The starting design was a 126-residue nanobody against an insertion element IS402-like domain-containing protein from Candidatus Roizmanbacteria, possibly a single domain of it.

Target: MYDITKLVSKKVFEKLIKLLPTPKQQRRGRKRIGKKALLNGILQVLVNGVVWRKVTYCGCGYASCWRYFQELQRRGKLKLI

Starting nanobody: EVQLVESGGGLVQAGDSLRLSCTASGRTLSILYRAWFRQAPGKEREFVSVINWFVGRTDYADSVRGRFSISADSAKNTVYLQMNSLKPEDTAVYYCAVALAGRGSNRRRPEDYHHWGQGTQVTVSS

Structure prediction before any mutation:
């Protein structure tokens, strides 16, 4: 997984994991992608300014990170970051 | 869409200070970078300063580093440029610009910014 300490402190990362909502389940019976992987990818975009397609080594596909970001935007949760 | 309104420009003497404001409205939640550019007569638009809206990291052109300071008020959806120790060569139209998250960026290139304000004139006399 991309080294999160290049983006935020470990303490901040664990705090965000606790504060952010559980990702919506996309299909019945499908395994939910964990918040750690989704937040890793989102932080690459927010801290380093990369395009979504260039998000790498976050533990999931960039599209999942993009969808979770859009979910957080719709829920008004981006301010927690 | 995003609308940007700059204010705070004016005529001042060398050594004076000014504070510019840029308030964003509309679909602002995806804005990652908020920046100031300036354009003097007969010159190309040049980078002045940028702030990462989510993490607060800043950058400055060498010509203004130590004299200008960019800051944010998230409650007011407003970015500020505090300009101290102004010089005649700071005379320009100052533009606020924003770049959206996930679209890539050279944070210093005007071409990487997606929405622009109308500009505010700053004139510094000797």
């Amino acid at each position: 997984m991309y080294d999160i300490t290049k983006l935020v402190s470990k303490k901040v990362f664990e705090k965000l994991i606790k504060l952010l909502p559980t990702p919506k389940q996309q299909r019945r019976g499908r395994k939910r992608i964990g918040k750690k992987a989704l937040l890793n990818g989102i932080l690459q975009v927010l801290v380093n300014g990369v395009v979504w397609r260039k998000v790498t080594y976050c533990g999931c596909g960039y599209a999942s990170c993009w969808r979770y970001f859009q979910e957080l935007q719709r829920r008004g949760k981006l301010k927690l970051i | 869409e995003v609308q940007l309104v700059e204010s705070g420009g004016g005529l001042v003497q060398a050594g004076d200070s000014l504070r510019l404001s840029c308030t964003a409205s509309g679909r602002t939640l995806s804005i990652l970078y908020r920046a100031w550019f300036r354009q003097a007569p007969g010159k190309e638009r040049e980078f002045v300063s940028v702030i990462n809206w989510f993490v607060g990291r800043t950058d400055y052109a060498d010509s203004v580093r130590g004299r200008f300071s960019i800051s944010a008020d998230s409650a007011k959806n407003t970015v500020y440029l505090q300009m101290n120790s102004l010089k005649p060569e700071d005379t320009a139209v100052y533009y606020c610009a924003v770049a959206l998250a996930g679209r890539g960026s050279n944070r210093r290139r005007p071409e990487d910014y997606h929405h622009w304000g109308q500009g505010t004139q700053v004139t510094v006399s000797s």

Numbering runs sequentially along each chain rather than by an antibody scheme. All structures and binding changes here were computed, not measured.

In CDR1, the binder's L29, L32 and Y33 rested against target Q73, L46 and G49, respectively. In CDR2, F54 lay against target L46 and L78, while N52 and R57 hydrogen-bonded to the backbone of target L46 and V47, respectively. In CDR3, A101 met target F69, and G102 formed a backbone-to-backbone hydrogen bond with target W52. This design was the first baseline.

## Round 1: F54G

With F54G in place, the target was predicted to be engaged far worse than by the baseline. The ring had covered target L46 and L78, and without it no reliable pose emerged. Glycine probably left that hydrophobic patch unfilled.

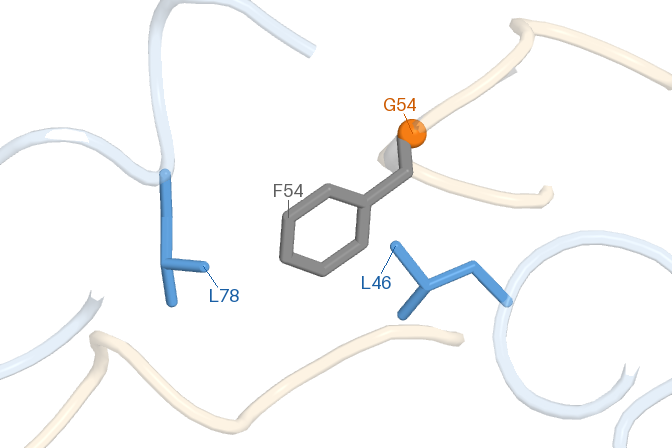
F54G laid onto the earlier pose near target L46 and L78, with the old side chain gray, the new orange and target residues blue. Here and below, any dashes link polar atoms that lie close in one sampled model; the description keeps to bonds found in a majority of the models.

## Round 2: L32F/F54S

The binder was changed by L32F/F54S, and predicted binding fell sharply. Both original residues had contacted target L46, and the variant could not be placed with confidence. Losing the ring could explain this, so L32F cannot be judged separately.

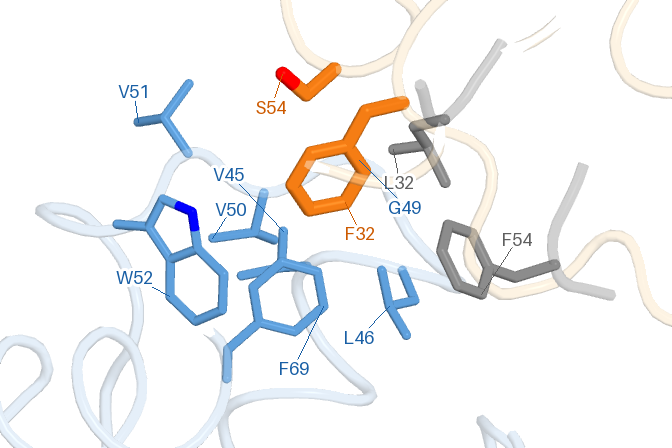
L32F/F54S near target L46, W52 and F69.

## Round 3: S105D

As for S105D, predicted binding improved. In CDR3, serine had only grazed target G49, whereas aspartate leaned on target V51 and formed a salt bridge with target K54. Charge pairing likely helped. Elsewhere, binder S30 gained contact with target F69, and binder A101 a backbone hydrogen bond to target W52. S105D joined the baseline.

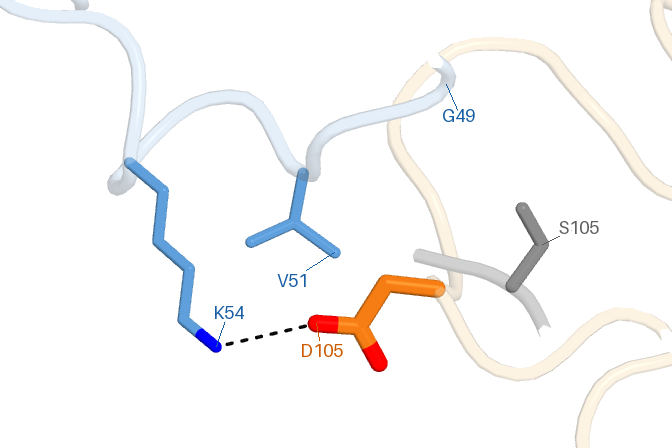
S105D with target G49, V51 and K54.

## Round 4: G102P

Taken alone, the G102P variant was predicted to bind far less tightly than the baseline. Glycine's backbone had paired with that of target W52, and proline gave no credible pose. Its ring restricts the backbone and removes the amide hydrogen, either of which could disrupt the pairing.

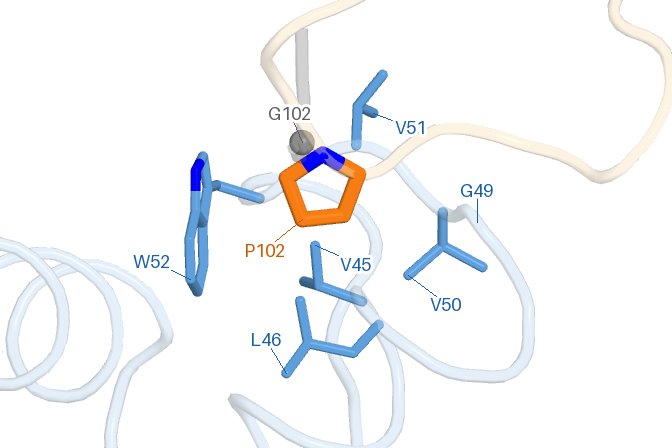
G102P laid onto the earlier pose near target V50, V51 and W52.

## Round 5: S30L

With S30L in place, modelled binding was about as good as the baseline's. Leucine kept serine's contact with target F69 and also reached target Q73, apparently to no net benefit. Serine was retained.

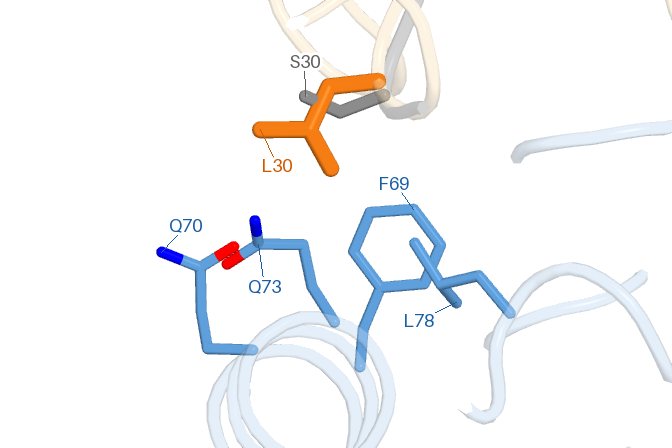
S30L with target F69 and Q73.

## Round 6: G104R

G104R brought a severe impairment in predicted binding. This CDR3 glycine had just brushed target G49 and V51, yet arginine left no dependable pose. Such light contacts do not explain the loss, though the loop may need glycine's compactness or flexibility.

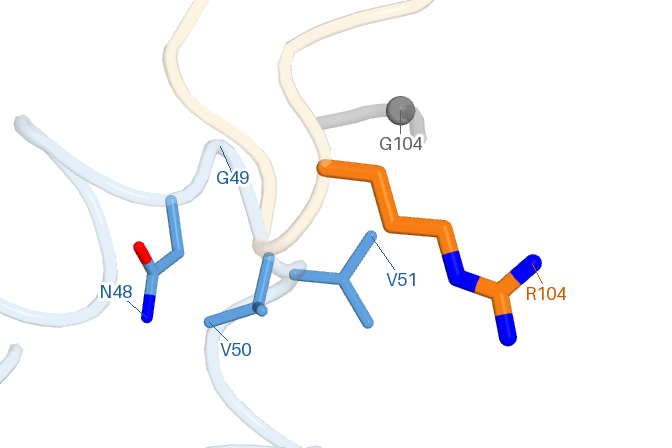
G104R laid onto the earlier pose near target G49 and V51.

## Round 7: F54E

For F54E, computed binding suffered greatly. In the baseline the ring now sat against target L46 and I81, and glutamate yielded no trustworthy pose. A charged group presumably suited this hydrophobic surface poorly.

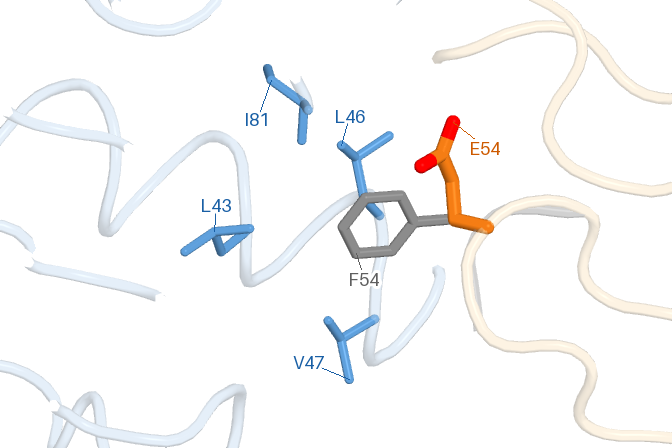
F54E laid onto the earlier pose near target L43, L46, V47 and I81.

## Round 8: R57I/G102V

The R57I/G102V variant was expected to bind far less tightly than the baseline. The original residues had hydrogen-bonded to the backbone of target V47 and W52, and the new pair gave no convincing pose. Isoleucine's side chain cannot donate a hydrogen bond, and valine may have crowded the backbone pairing, but their effects were not separated.

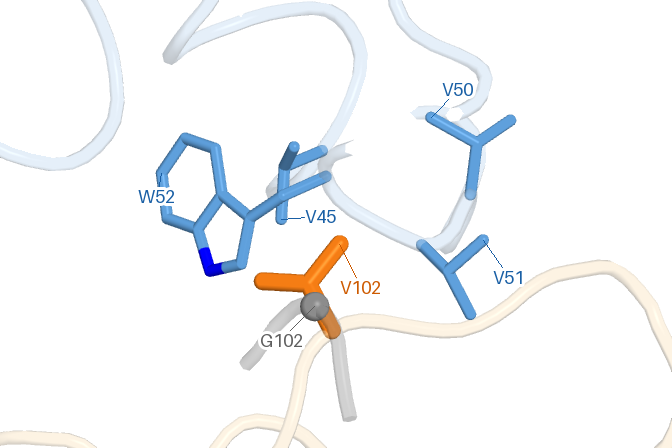
G102V near target V45, V50, V51 and W52.

## Round 9: Y33W

With Y33W in place, the target was predicted to be engaged worse than by the baseline. Tyrosine had rested on target G49, which tryptophan only skimmed. The larger ring seemed to fit less well against this loop.

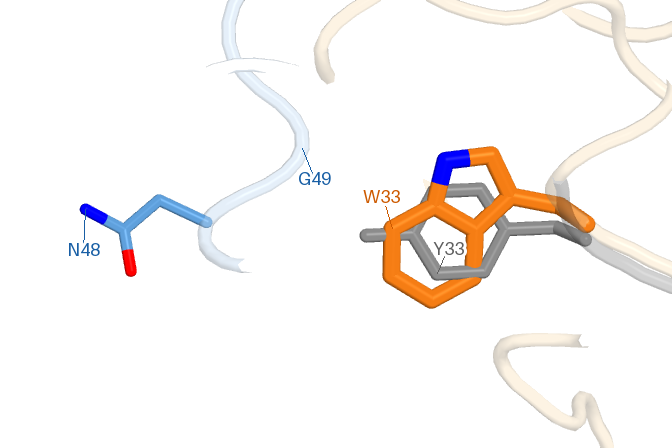
Y33W with target N48 and G49.

## Round 10: Y33F/G104D

Changing the binder by Y33F/G104D greatly impaired predicted binding. Tyrosine had lain on target G49, with glycine lightly touching target G49 and V51, and the variant's placement was uncertain. Round 6 made the loss of glycine the likelier cause.

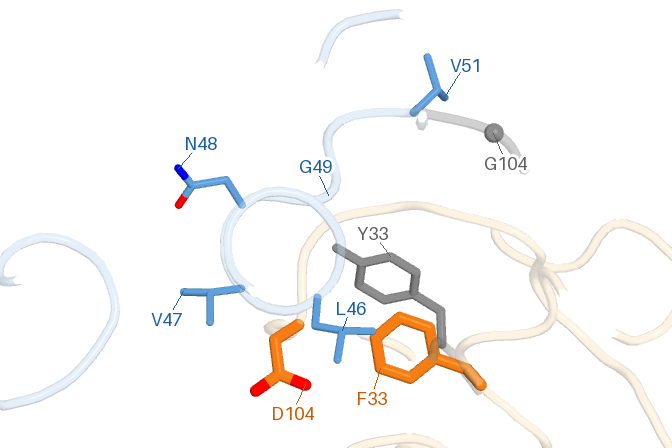
Y33F/G104D near target N48, G49 and V51.

## Round 11: L29D

In the case of L29D, modelled binding improved. Leucine had by now settled against target L78. Aspartate kept that contact and also met target Q73, forming a hydrogen bond with it. A short acceptor appeared well matched to the glutamine's amide, and L29D joined the baseline.

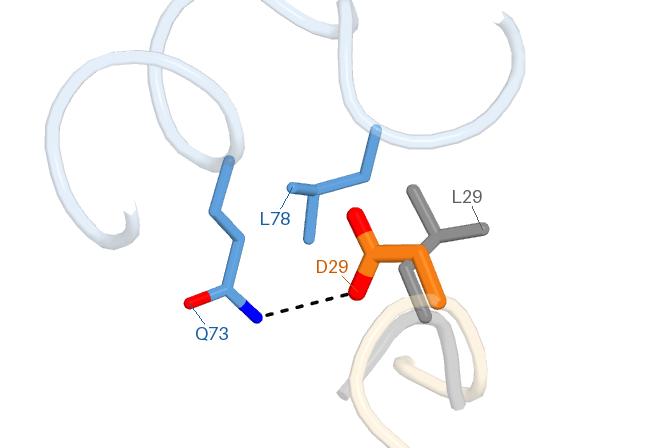
L29D with target Q73 and L78.

## Round 12: G102T

On its own, G102T was predicted to bind much less tightly than the baseline. No reliable pose replaced the one in which glycine paired with target W52. Threonine keeps its amide hydrogen, so the losses with proline, valine and threonine together suggested a need for glycine's small size or backbone freedom.

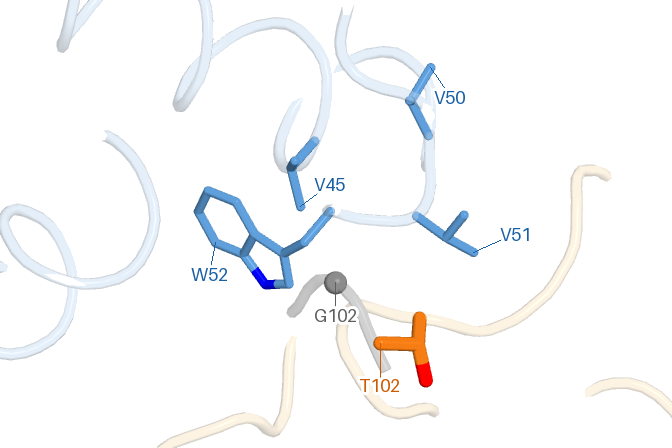
G102T near target V45, V50, V51 and W52.

## Round 13: F54L/A101S

With F54L/A101S in place, computed engagement was far worse than the baseline's. Phenylalanine had contacted target L46 and I81, while alanine had met target F69 and made a backbone hydrogen bond to target W52. The variant had no well-defined pose. Leucine may have been too small or serine too polar, but neither was tested alone.

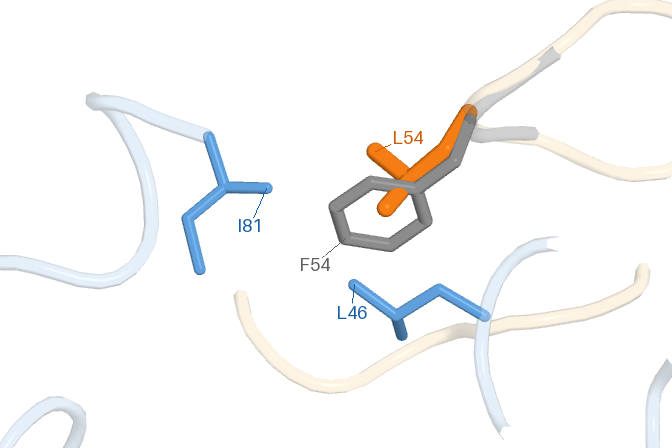
F54L laid onto the earlier pose near target L46 and I81.

## Round 14: L32Y/R57H

The binder took on L32Y/R57H, with a large drop in predicted binding. Leucine had nestled against target L46 and arginine had bonded to the backbone of target V47, but this pair could not be placed reliably. Tyrosine's bulk, histidine's shorter reach or both may have been responsible.

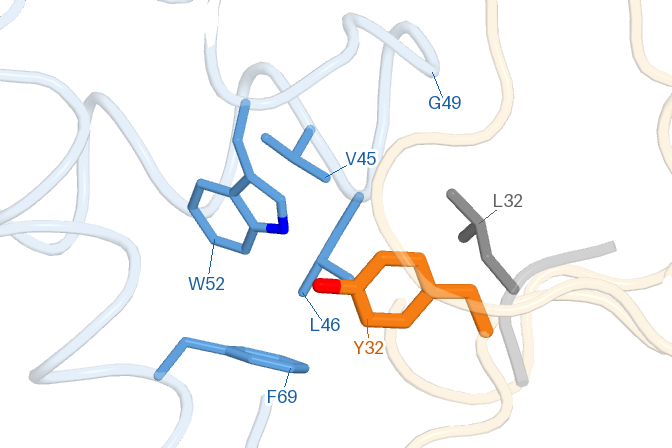
L32Y near target L46, W52 and F69.

## Round 15: N52Q

As for N52Q, predicted binding suffered badly. The binder's asparagine had hydrogen-bonded to the backbone of target L46, and glutamine produced no credible pose. Both carry an amide, so the extra methylene probably pushed it out of position.

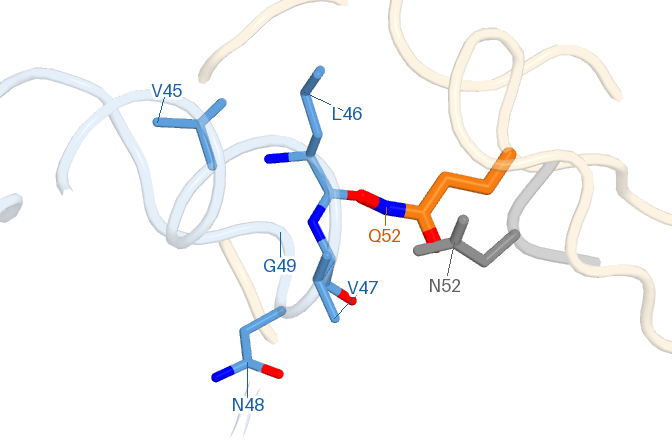
N52Q near target L46, V47 and G49.

## Round 16: D29R

By itself, D29R was expected to bind far less tightly than the baseline. Aspartate had bonded to target Q73 and touched target L78, whereas arginine left the pose unresolved. A long, positive side chain may be unwelcome near target K79.

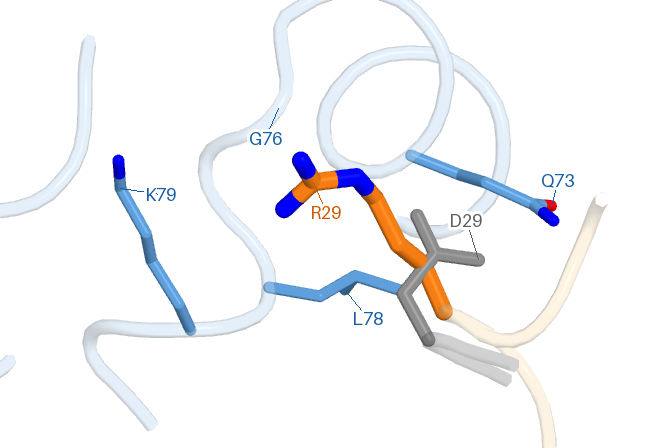
D29R near target Q73, L78 and K79.

## Round 17: D29Y

With D29Y in place, the target was engaged worse than by the baseline in the prediction. Tyrosine lay against target L78 and K79 but lost the hydrogen bond to target Q73. Added bulk apparently did not make up for that bond.

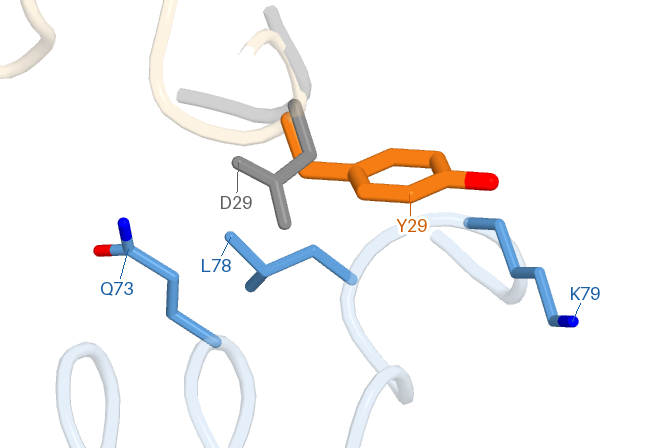
D29Y with target Q73, L78 and K79.

## Round 18: Y33F/R103L

The binder was changed by Y33F/R103L, and predicted binding was enhanced. Phenylalanine kept tyrosine's contact with target G49. In CDR3, arginine had grazed target V51, and leucine lightly touched target V51 and W52. Binder R107 also gained a hydrogen bond to the backbone of target G49. Removing a positive charge beside this basic target may have helped, but neither mutation can be credited alone. The result did strengthen the case against G104D in round 10. Both mutations were kept.

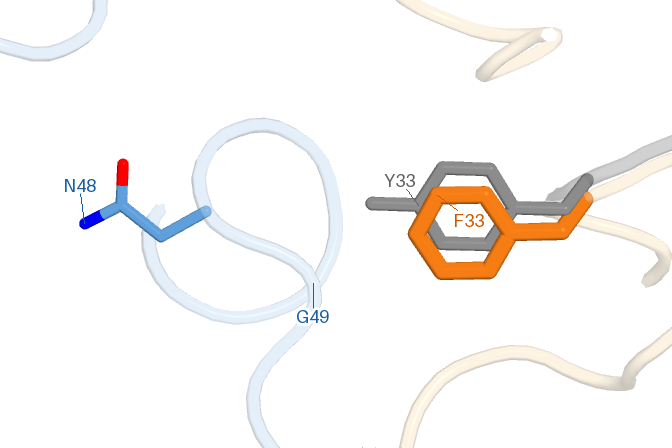
Y33F with target N48 and G49.

## The final design

The best design combined L29D/Y33F/R103L/S105D. It was predicted to bind far better than the start, with a confidently modelled interface.

Final nanobody: EVQLVESGGGLVQAGDSLRLSCTASGRTDSILFRAWFRQAPGKEREFVSVINWFVGRTDYADSVRGRFSISADSAKNTVYLQMNSLKPEDTAVYYCAVALAGLGDNRRRPEDYHHWGQGTQVTVSS

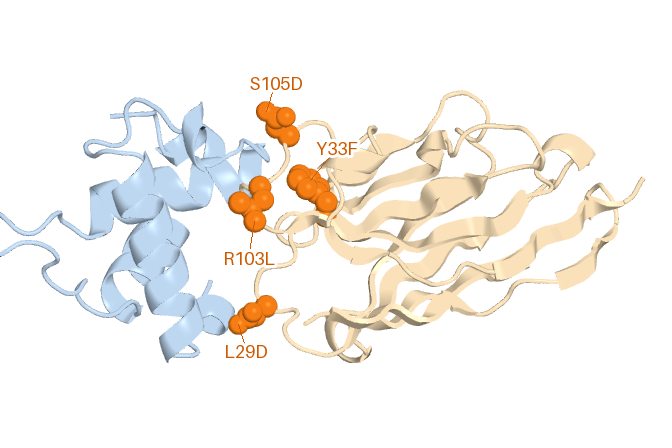
The final complex, with the target pale blue, the binder pale orange and side chains that differ from the start as orange spheres.

## What the target wants

The predictions favored hydrophobic cover over the target's helical surface. Binder F54 finally contacted target L43, L46, V47 and I81, with binder L32 on target L46 and binder V55 on target V47. Every variant that replaced F54 fared far worse. At binder position 33, against target G49, tyrosine or phenylalanine was favored over tryptophan.

They also favored precise hydrogen bonds to the target's backbone: binder N52 to target L46, R57 to V47, R107 to G49, and A101 and G102 to W52. The case for keeping binder L32, R57 and A101 is weaker, since they were only changed in pairs, and V55 and R107 were never varied.

Short acidic side chains were favored at binder position 29, facing target Q73, and at 105, facing target K54. Binder position 30, beside target F69, accepted serine or leucine. The changes to avoid, by these predictions, were replacing binder G102 or G104, lengthening binder N52 to glutamine, removing the ring at binder position 54, and putting arginine or tyrosine at binder position 29.